Client: The target is a DUF86 domain-containing protein from Thermogladius.

Target sequence: MSSLSLEDMLTSLKKLVDDFEEIIDFAKGIRYASDRKLIKGFIQRLSNALDKTSWLLEEYGKATTGDPLMLKYIQTYHAYLTMVTIPYLKDLLYEALFELEKKGFREECDDLRVLRDRISLFLKASVEV

Starting nanobody: QVQLQESGGGLVQPGGSLRLSCAASGSSVPLNTMGWYRQDPGKGRELVALISLSGNPQYAGSVKGRFTISRDNAKNTVYLEMSSLKPEDTAVYYCNALLVRNYDDYTHFWGQGTQVTVSS

The predicted pose of the binder on its target:
Amino acid sequence: MSSLSLEDMLTSLKKLVDDFEEIIDFAKGIRYASDRKLIKGFIQRLSNALDKTSWLLEEYGKATTGDPLMLKYIQTYHAYLTMVTIPYLKDLLYEALFELEKKGFREECDDLRVLRDRISLFLKASVEV
Amino acid sequence: QVQLQESGGGLVQPGGSLRLSCAASGSSVPLNTMGWYRQDPGKGRELVALISLSGNPQYAGSVKGRFTISRDNAKNTVYLEMSSLKPEDTAVYYCNALLVRNYDDYTHFWGQGTQVTVSS
């Protein structure tokens, strides 16, 4: 049984998409980073967004009834997040890891690999219906 | 507040088994995603396994087939059954849990860790 109203779910999905758009912009530049603080800041922002993603996808799986128009918007944001936004971010992480390993950011790359693995497990789970 | 307490670590021979437990206290509701991470001295932290509130487990490739994660939502407890242990599994194992109340109110909790050592 969902603990989140359709209105709160839609609002939360919109916020999450906005957060990921900012994270994607950050990710495009992270491979050029020379400051560990920038890389650690990116890691923290991505980790927070993935936590919220985990929560919202479980709530989305519980949604069963309500206003048809609101459900349509929720499904649209969910599809955009899971089929476009998050997969694109995974590709950007791959590029970033390739470059940052060369620069010797070993600890940061280990953390980024954890996040990449979370994304991969996460995408597999949402496909395995 | 929410506190995570790991137990079950120790010294074991290669091929041996261990069962880790992590009990959460201080929450009146089940926690969201729970999981296990590990960190070897001199190496980075590695995801081991995650389990969703609904009980769907996920594993890192290095432990798939050897480790089993499970949870008891009534006890707010997550378990990691480790078998066929290798020296490479030697690490401090950290329990992790997420509690989300809404988009702007969420907390990520960590245990203090339990040492697992695989050595002959």
């Amino acid at each position: 049984m969902s603990s989140l109203s359709l209105e709160d779910m839609l609002t939360s999905l919109k916020k999450l998409v906005d957060d990921f758009e900012e994270i994607i912009d950050f990710a495009k530049g992270i491979r050029y980073a020379s400051d560990r603080k920038l890389i650690k800041g990116f890691i923290q922002r991505l980790s927070n967004a993935l936590d919220k993603t985990s929560w919202l996808l479980e709530e989305y799986g519980k949604a069963t009834t309500g206003d048809p128009l609101m459900l349509k918007y929720i499904q649209t944001y969910h599809a955009y997040l899971t089929m476009v936004t998050i997969p694109y971010l995974k590709d950007l992480l791959y590029e970033a890891l390739f470059e940052l390993e060369k620069k010797g950011f070993r600890e940061e790359c280990d953390d980024l690999r954890v996040l990449r693995d979370r994304i991969s497990l996460f995408l597999k789970a949402s496909v395995e219906v | 507040q929410v506190q995570l307490q790991e137990s079950g670590g120790g010294l074991v021979q290669p091929g041996g088994s261990l069962r880790l437990s992590c009990a959460a206290s201080g929450s009146s509701v089940p926690l969201n995603t729970m999981g296990w991470y590990r960190q070897d001295p001199g190496k980075g932290r590695e995801l081991v396994a995650l389990i969703s509130l609904s009980g769907n487990p996920q594993y890192a490739g290095s432990v798939k087939g050897r480790f089993t994660i499970s949870r008891d939502n009534a006890k707010n407890t997550v378990y990691l059954e480790m078998s066929s242990l290798k020296p490479e599994d030697t690490a401090v194992y950290y329990c992790n849990a997420l509690l989300v109340r809404n988009y702007d109110d969420y907390t990520h909790f960590w245990g203090q860790g339990t040492q697992v050592t695989v050595s002959s």

Consultant: All structures and binding effects here are predictions, so they may be mistaken.

Client: Numbering each chain sequentially, the first round is T33->V in the binder's CDR1. T33 only grazes target S54. What happens?

Consultant: The mutation is predicted to weaken binding greatly, and no reliable pose emerges. Valine is about the size of threonine, so the missing hydroxyl may matter.

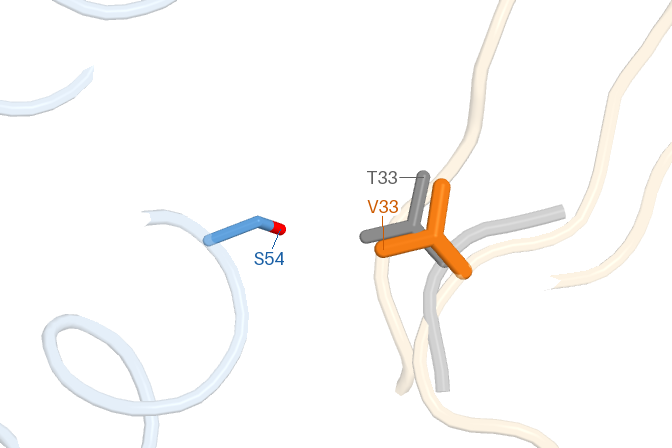
T33->V is overlaid on the earlier pose near target S54, with the old side chain gray, the new one orange and target residues blue. In every panel, a dashed line is a polar contact in that particular model; only those that persist from model to model count as bonds in the text.

Client: What about T33->L, at that same light contact?

Consultant: Predicted binding again falls sharply, with no trustworthy pose. Both replacements remove a polar group, though so faint a contact hardly explains the losses.

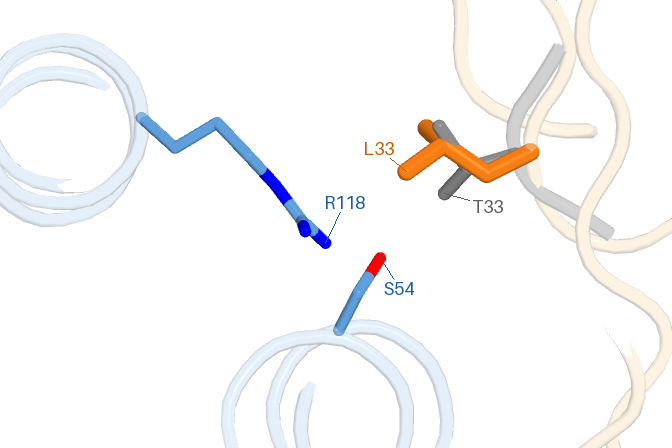
T33->L is overlaid on the earlier pose near target S54 and R118.

Client: In CDR2, Q58 rests against target L121. How does Q58->M fare?

Consultant: Predicted binding is essentially unchanged, so the starting design remains the running best. Methionine also lies against L121, apparently doing the same job.

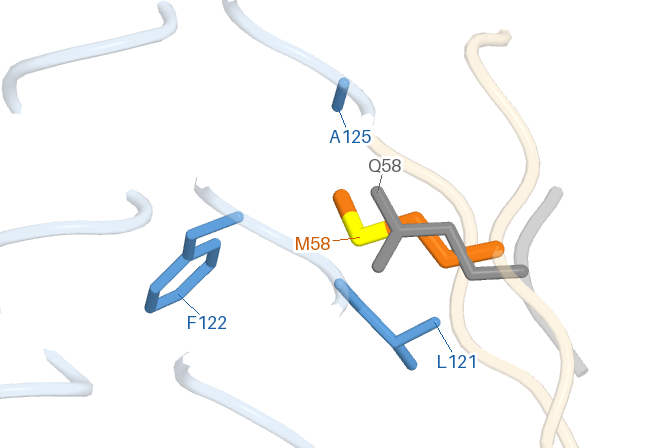
Q58->M appears with target L121, F122 and A125.

Client: L98 in CDR3 sits against target D51. What does L98->W do?

Consultant: It is expected to weaken binding severely. The binder cannot be placed with confidence, perhaps because the bulky indole lacks room.

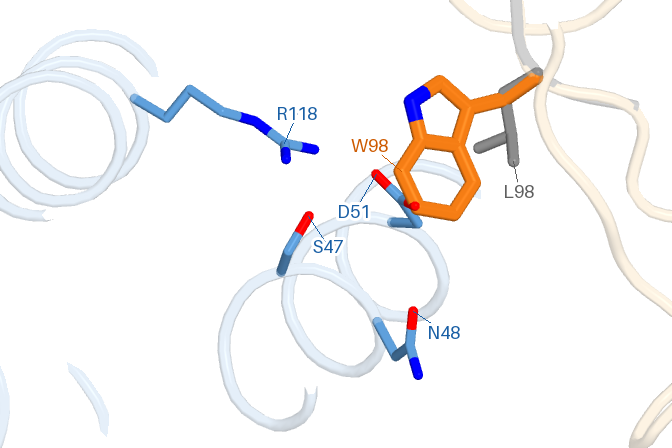
L98->W is overlaid on the earlier pose near target S47, N48, D51 and R118.

Client: Y103 in CDR3 touches target S12, K15, L16, K52, W55 and L56, and hydrogen-bonds to D19 and the backbone of K15 and L16. And Y103->K?

Consultant: A large loss of binding is predicted, with no dependable pose. A thin, charged chain probably cannot replace the ring's broad packing, especially beside two target lysines.

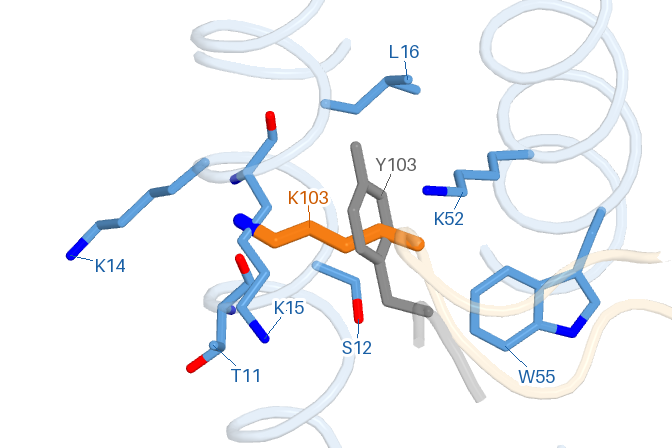
Y103->K is overlaid on the earlier pose near target S12, K15, L16, K52 and W55.

Client: N32 in CDR1 just brushes target W55. How about N32->R?

Consultant: That is predicted to weaken binding substantially, and the pose is uncertain. Arginine may be too long here, but the contacts do not settle it.

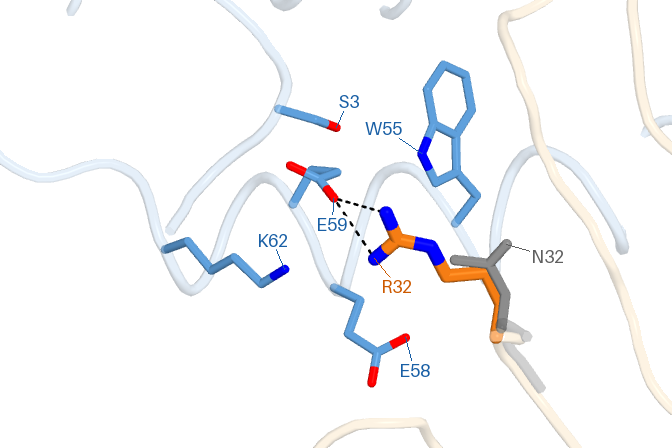
N32->R appears with target S3, W55, E58, E59 and K62.

Client: Y106 in CDR3 hydrogen-bonds to target N48 and lies against N48 and K52. What follows from Y106->S?

Consultant: It is predicted to strengthen binding and becomes the running best. Serine makes no lasting target contact, but binder H108 now packs against target D51. Removing the ring may let the loop settle more comfortably.

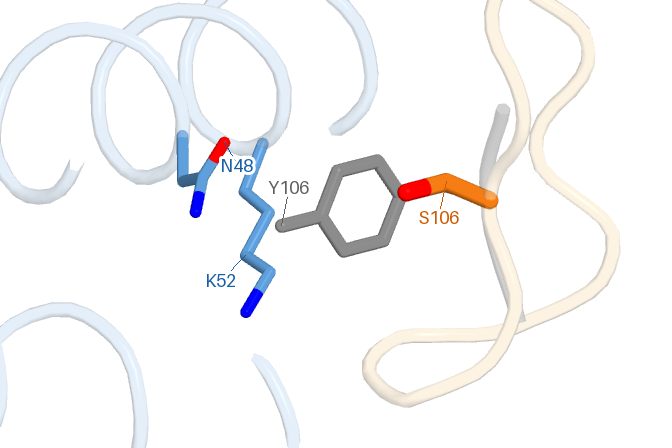
Y106->S appears with target N48 and K52.

Client: On that background, CDR3's D104 forms a salt bridge with target K15. What does D104->K do?

Consultant: Modelled binding weakens sharply, leaving no reliable pose. Reversing the charge probably turns attraction into repulsion.

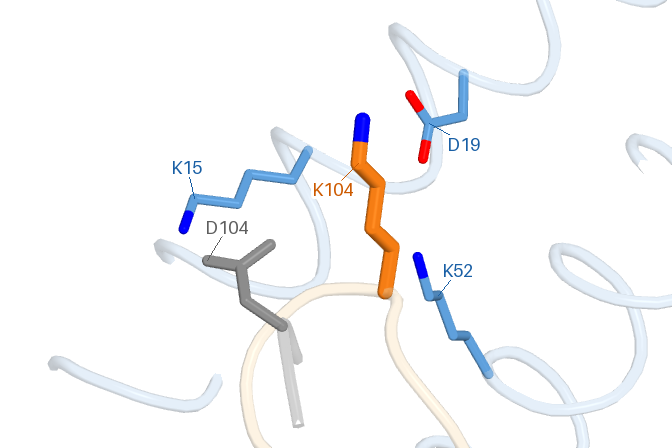
D104->K is overlaid on the earlier pose near target K15, D19 and K52.

Client: Back at binder Y103, with its broad packing and bond to target D19, what about Y103->E?

Consultant: Binding is predicted to be far weaker, and the placement is uncertain. Since neither charge substitutes for tyrosine, the ring and its hydroxyl are probably what count.

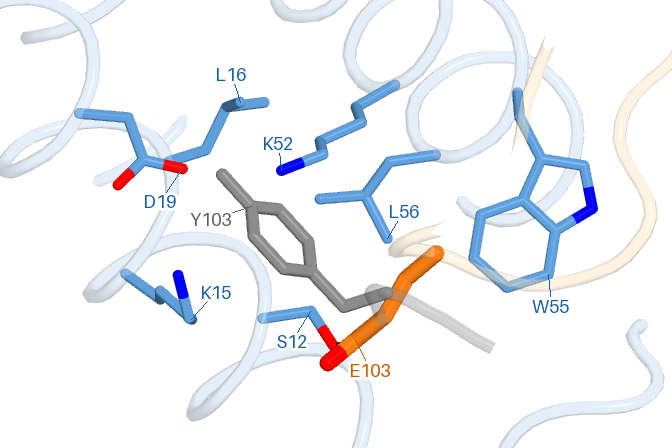
Y103->E appears with target S12, K15, L16, D19, K52, W55 and L56.

Client: R101 in CDR3 has no persistent contact with the target. How does R101->D fare?

Consultant: The prediction is a steep drop in binding, without a credible pose. Direct contacts do not explain it; loop shape or overall charge might.

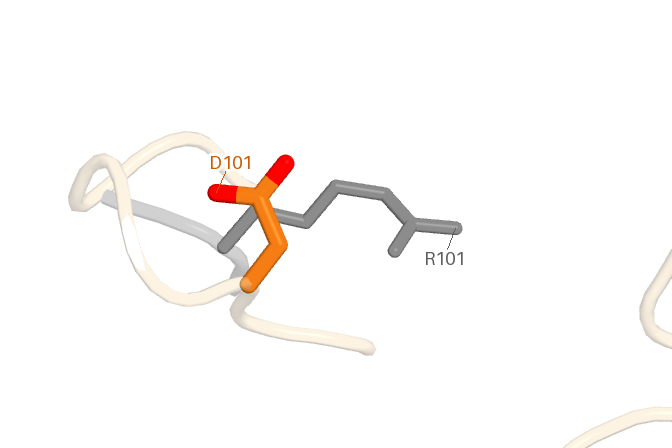
R101->D is overlaid on the earlier pose, with no target residue near enough to draw.

Client: Binder Q58 still leans on target L121. What about Q58->I?

Consultant: This mutation is predicted to strengthen binding and joins Y106->S in the running best. Isoleucine contacts both S120 and L121 of the target. Methionine makes little difference here, so the branched shape probably matters more than hydrophobicity alone.

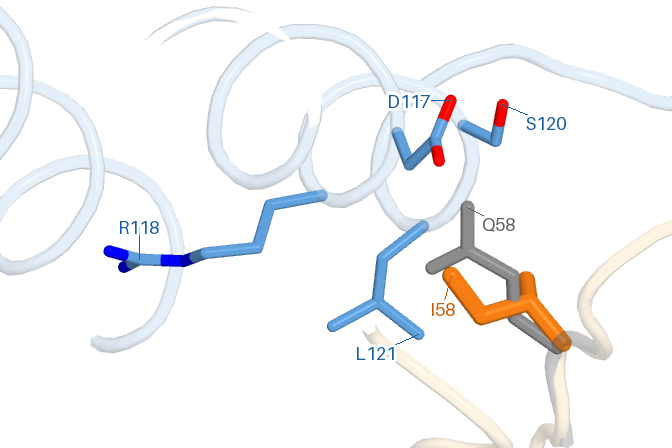
Q58->I appears with target D117, R118, S120 and L121, the old binder overlaid on the new pose.

Client: The binder's own S54, in CDR2, hydrogen-bonds to target E58 through both backbone and side chain. What does S54->E do?

Consultant: It is computed to weaken binding greatly, with no dependable pose. Placing a carboxylate beside E58 likely causes repulsion.

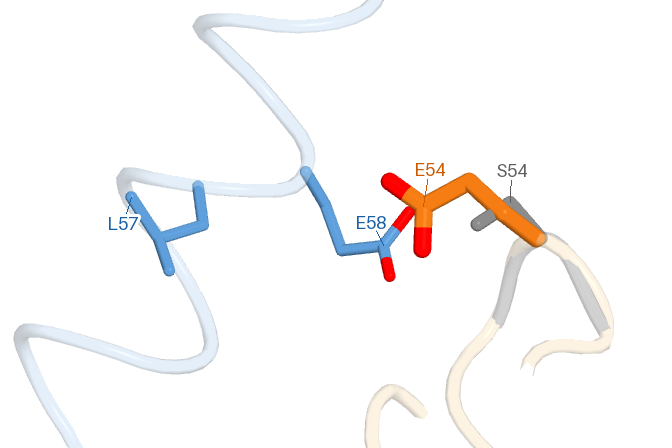
Binder S54->E is overlaid on the earlier pose near target L57 and E58.

Client: And S54->K, replacing that same serine bonded to target E58?

Consultant: Here too, predicted binding is much weaker. Lysine lies against E58, but both hydrogen bonds disappear. This spot seems to prefer a small residue to a long one of either charge.

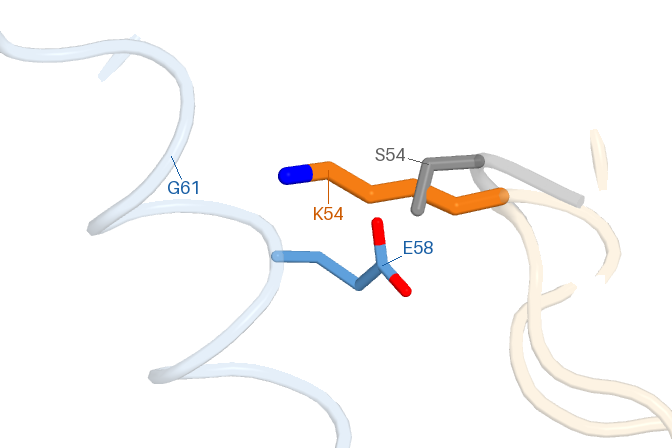
Binder S54->K appears with target E58 and G61.

Client: H108 in CDR3 hydrogen-bonds to target D51. How does H108->S turn out?

Consultant: It is predicted to weaken binding, though less drastically than the previous mutation. Serine keeps no stable target contact, probably because it is too short to reach D51.

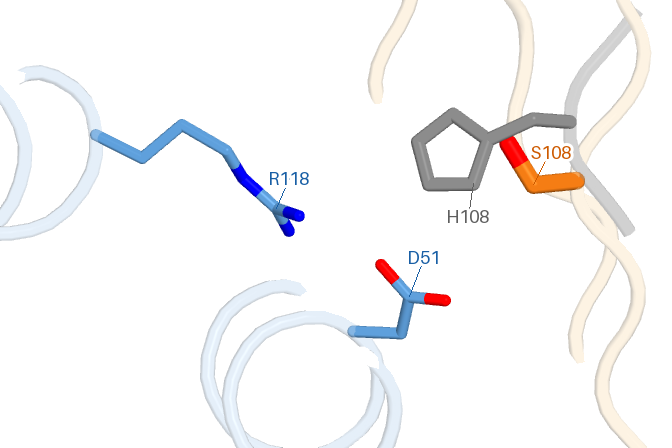
H108->S appears with target D51 and R118.

Client: N56 in CDR2 only skims target L121. What happens with N56->I?

Consultant: Stronger binding is predicted, so the running best now carries it alongside Y106->S and Q58->I. Isoleucine nestles against target K124, A125 and E128, probably using the alanine and the carbon stems of the charged residues as a nonpolar surface.

The pose also shifts. Binder Y37 gains a hydrogen bond to target D117, while binder L50 and S52 meet target D117 and L121, respectively. In exchange, binder S54 loses a hydrogen bond to target E58, L98 leaves target D51, and Y103 loses its bond to the backbone of target L16. The benefit may therefore come partly from this reseating.

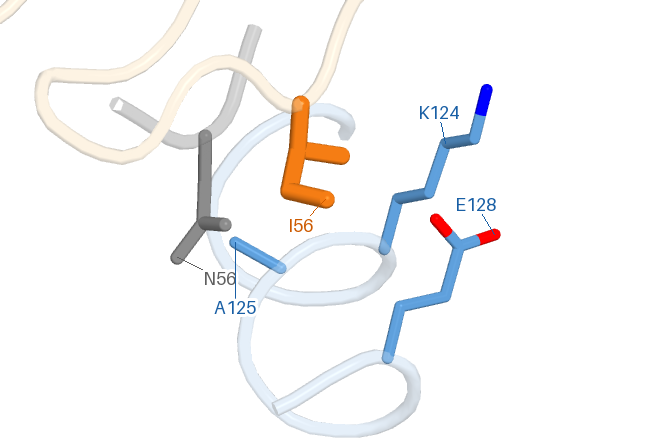
N56->I appears with target K124, A125 and E128.

Client: I51 in CDR2 makes marginal contact with target L121. What about I51->L?

Consultant: The swap is expected to weaken binding. Leucine has no steady hold on the target, and so small a contact change explains little; its different branching might disturb how CDR2 is supported.

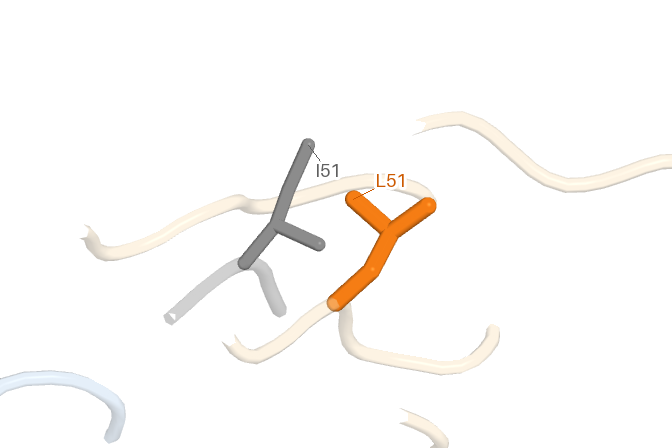
I51->L appears with no target residue near enough to draw.

Client: Binder N32 now lightly touches target S54 and E58. How does N32->Y fare?

Consultant: It is predicted to weaken binding greatly. Tyrosine packs against target W55 and E58 and hydrogen-bonds to E59, but the pose moves. Binder S54 and L98 recover their contacts with target E58 and D51, and Y103 bonds to the backbone of target K15. Meanwhile, binder T33 loses target L121, and Y37 loses both V114 and D117. Those losses plausibly outweigh the gains. As with arginine, a large residue seems hard to accommodate here.

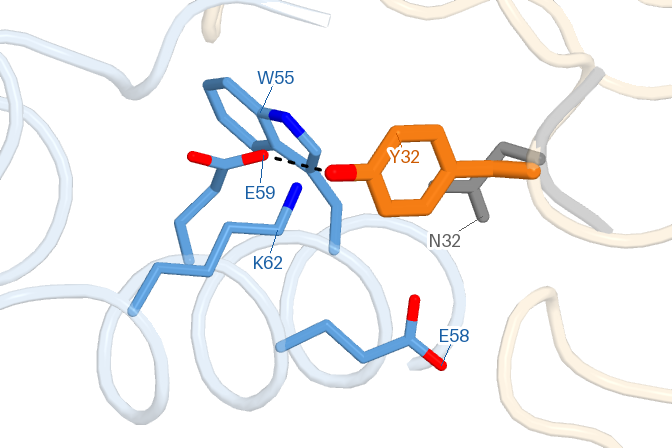
N32->Y appears with target W55, E58, E59 and K62, the old binder overlaid on the new pose.

Client: Which design comes out best overall?

Consultant: The one combining Y106->S, Q58->I and N56->I. It is predicted to bind far more strongly than the start, with a confidently modelled interface.

Its sequence: QVQLQESGGGLVQPGGSLRLSCAASGSSVPLNTMGWYRQDPGKGRELVALISLSGIPIYAGSVKGRFTISRDNAKNTVYLEMSSLKPEDTAVYYCNALLVRNYDDSTHFWGQGTQVTVSS

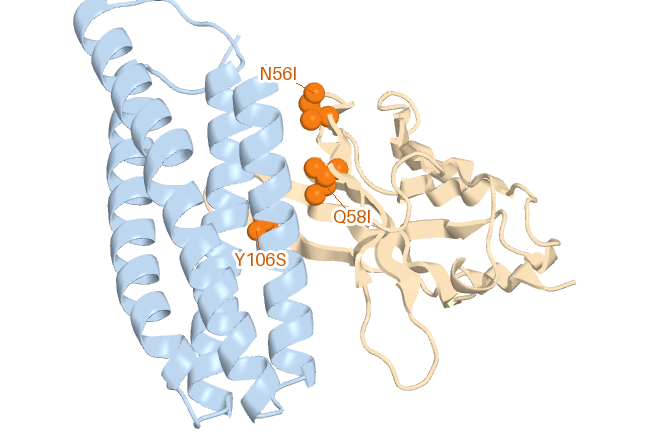
The whole complex shows the target in pale blue and the binder in pale orange, with the mutated side chains as orange spheres.

Client: So what does this target want from a binder?

Consultant: The predictions favor branched hydrophobic residues in CDR2, with I56 and I58 covering target L121, K124, A125 and E128. Along the same helix, binder T33 and S52 meet L121, while Y37, L47 and L50 gather around D117.

In CDR3, they favor tyrosine at 103 against target S12, K52, W55 and L56, and an acid at 104, which pairs with target K15 initially and K52 in the final model. Position 108 appears to need enough reach to hydrogen-bond to target D51. Small, polar S106 also bonds to D51 in the final pose.

They disfavor extra bulk at binder positions 32 and 98, valine or leucine at 33, leucine at 51, charged residues at 54 and 103, and charge reversal at 101 or 104. A residue with little target contact is not necessarily free to change, and a new contact has to be weighed against what the rest of the interface gives up.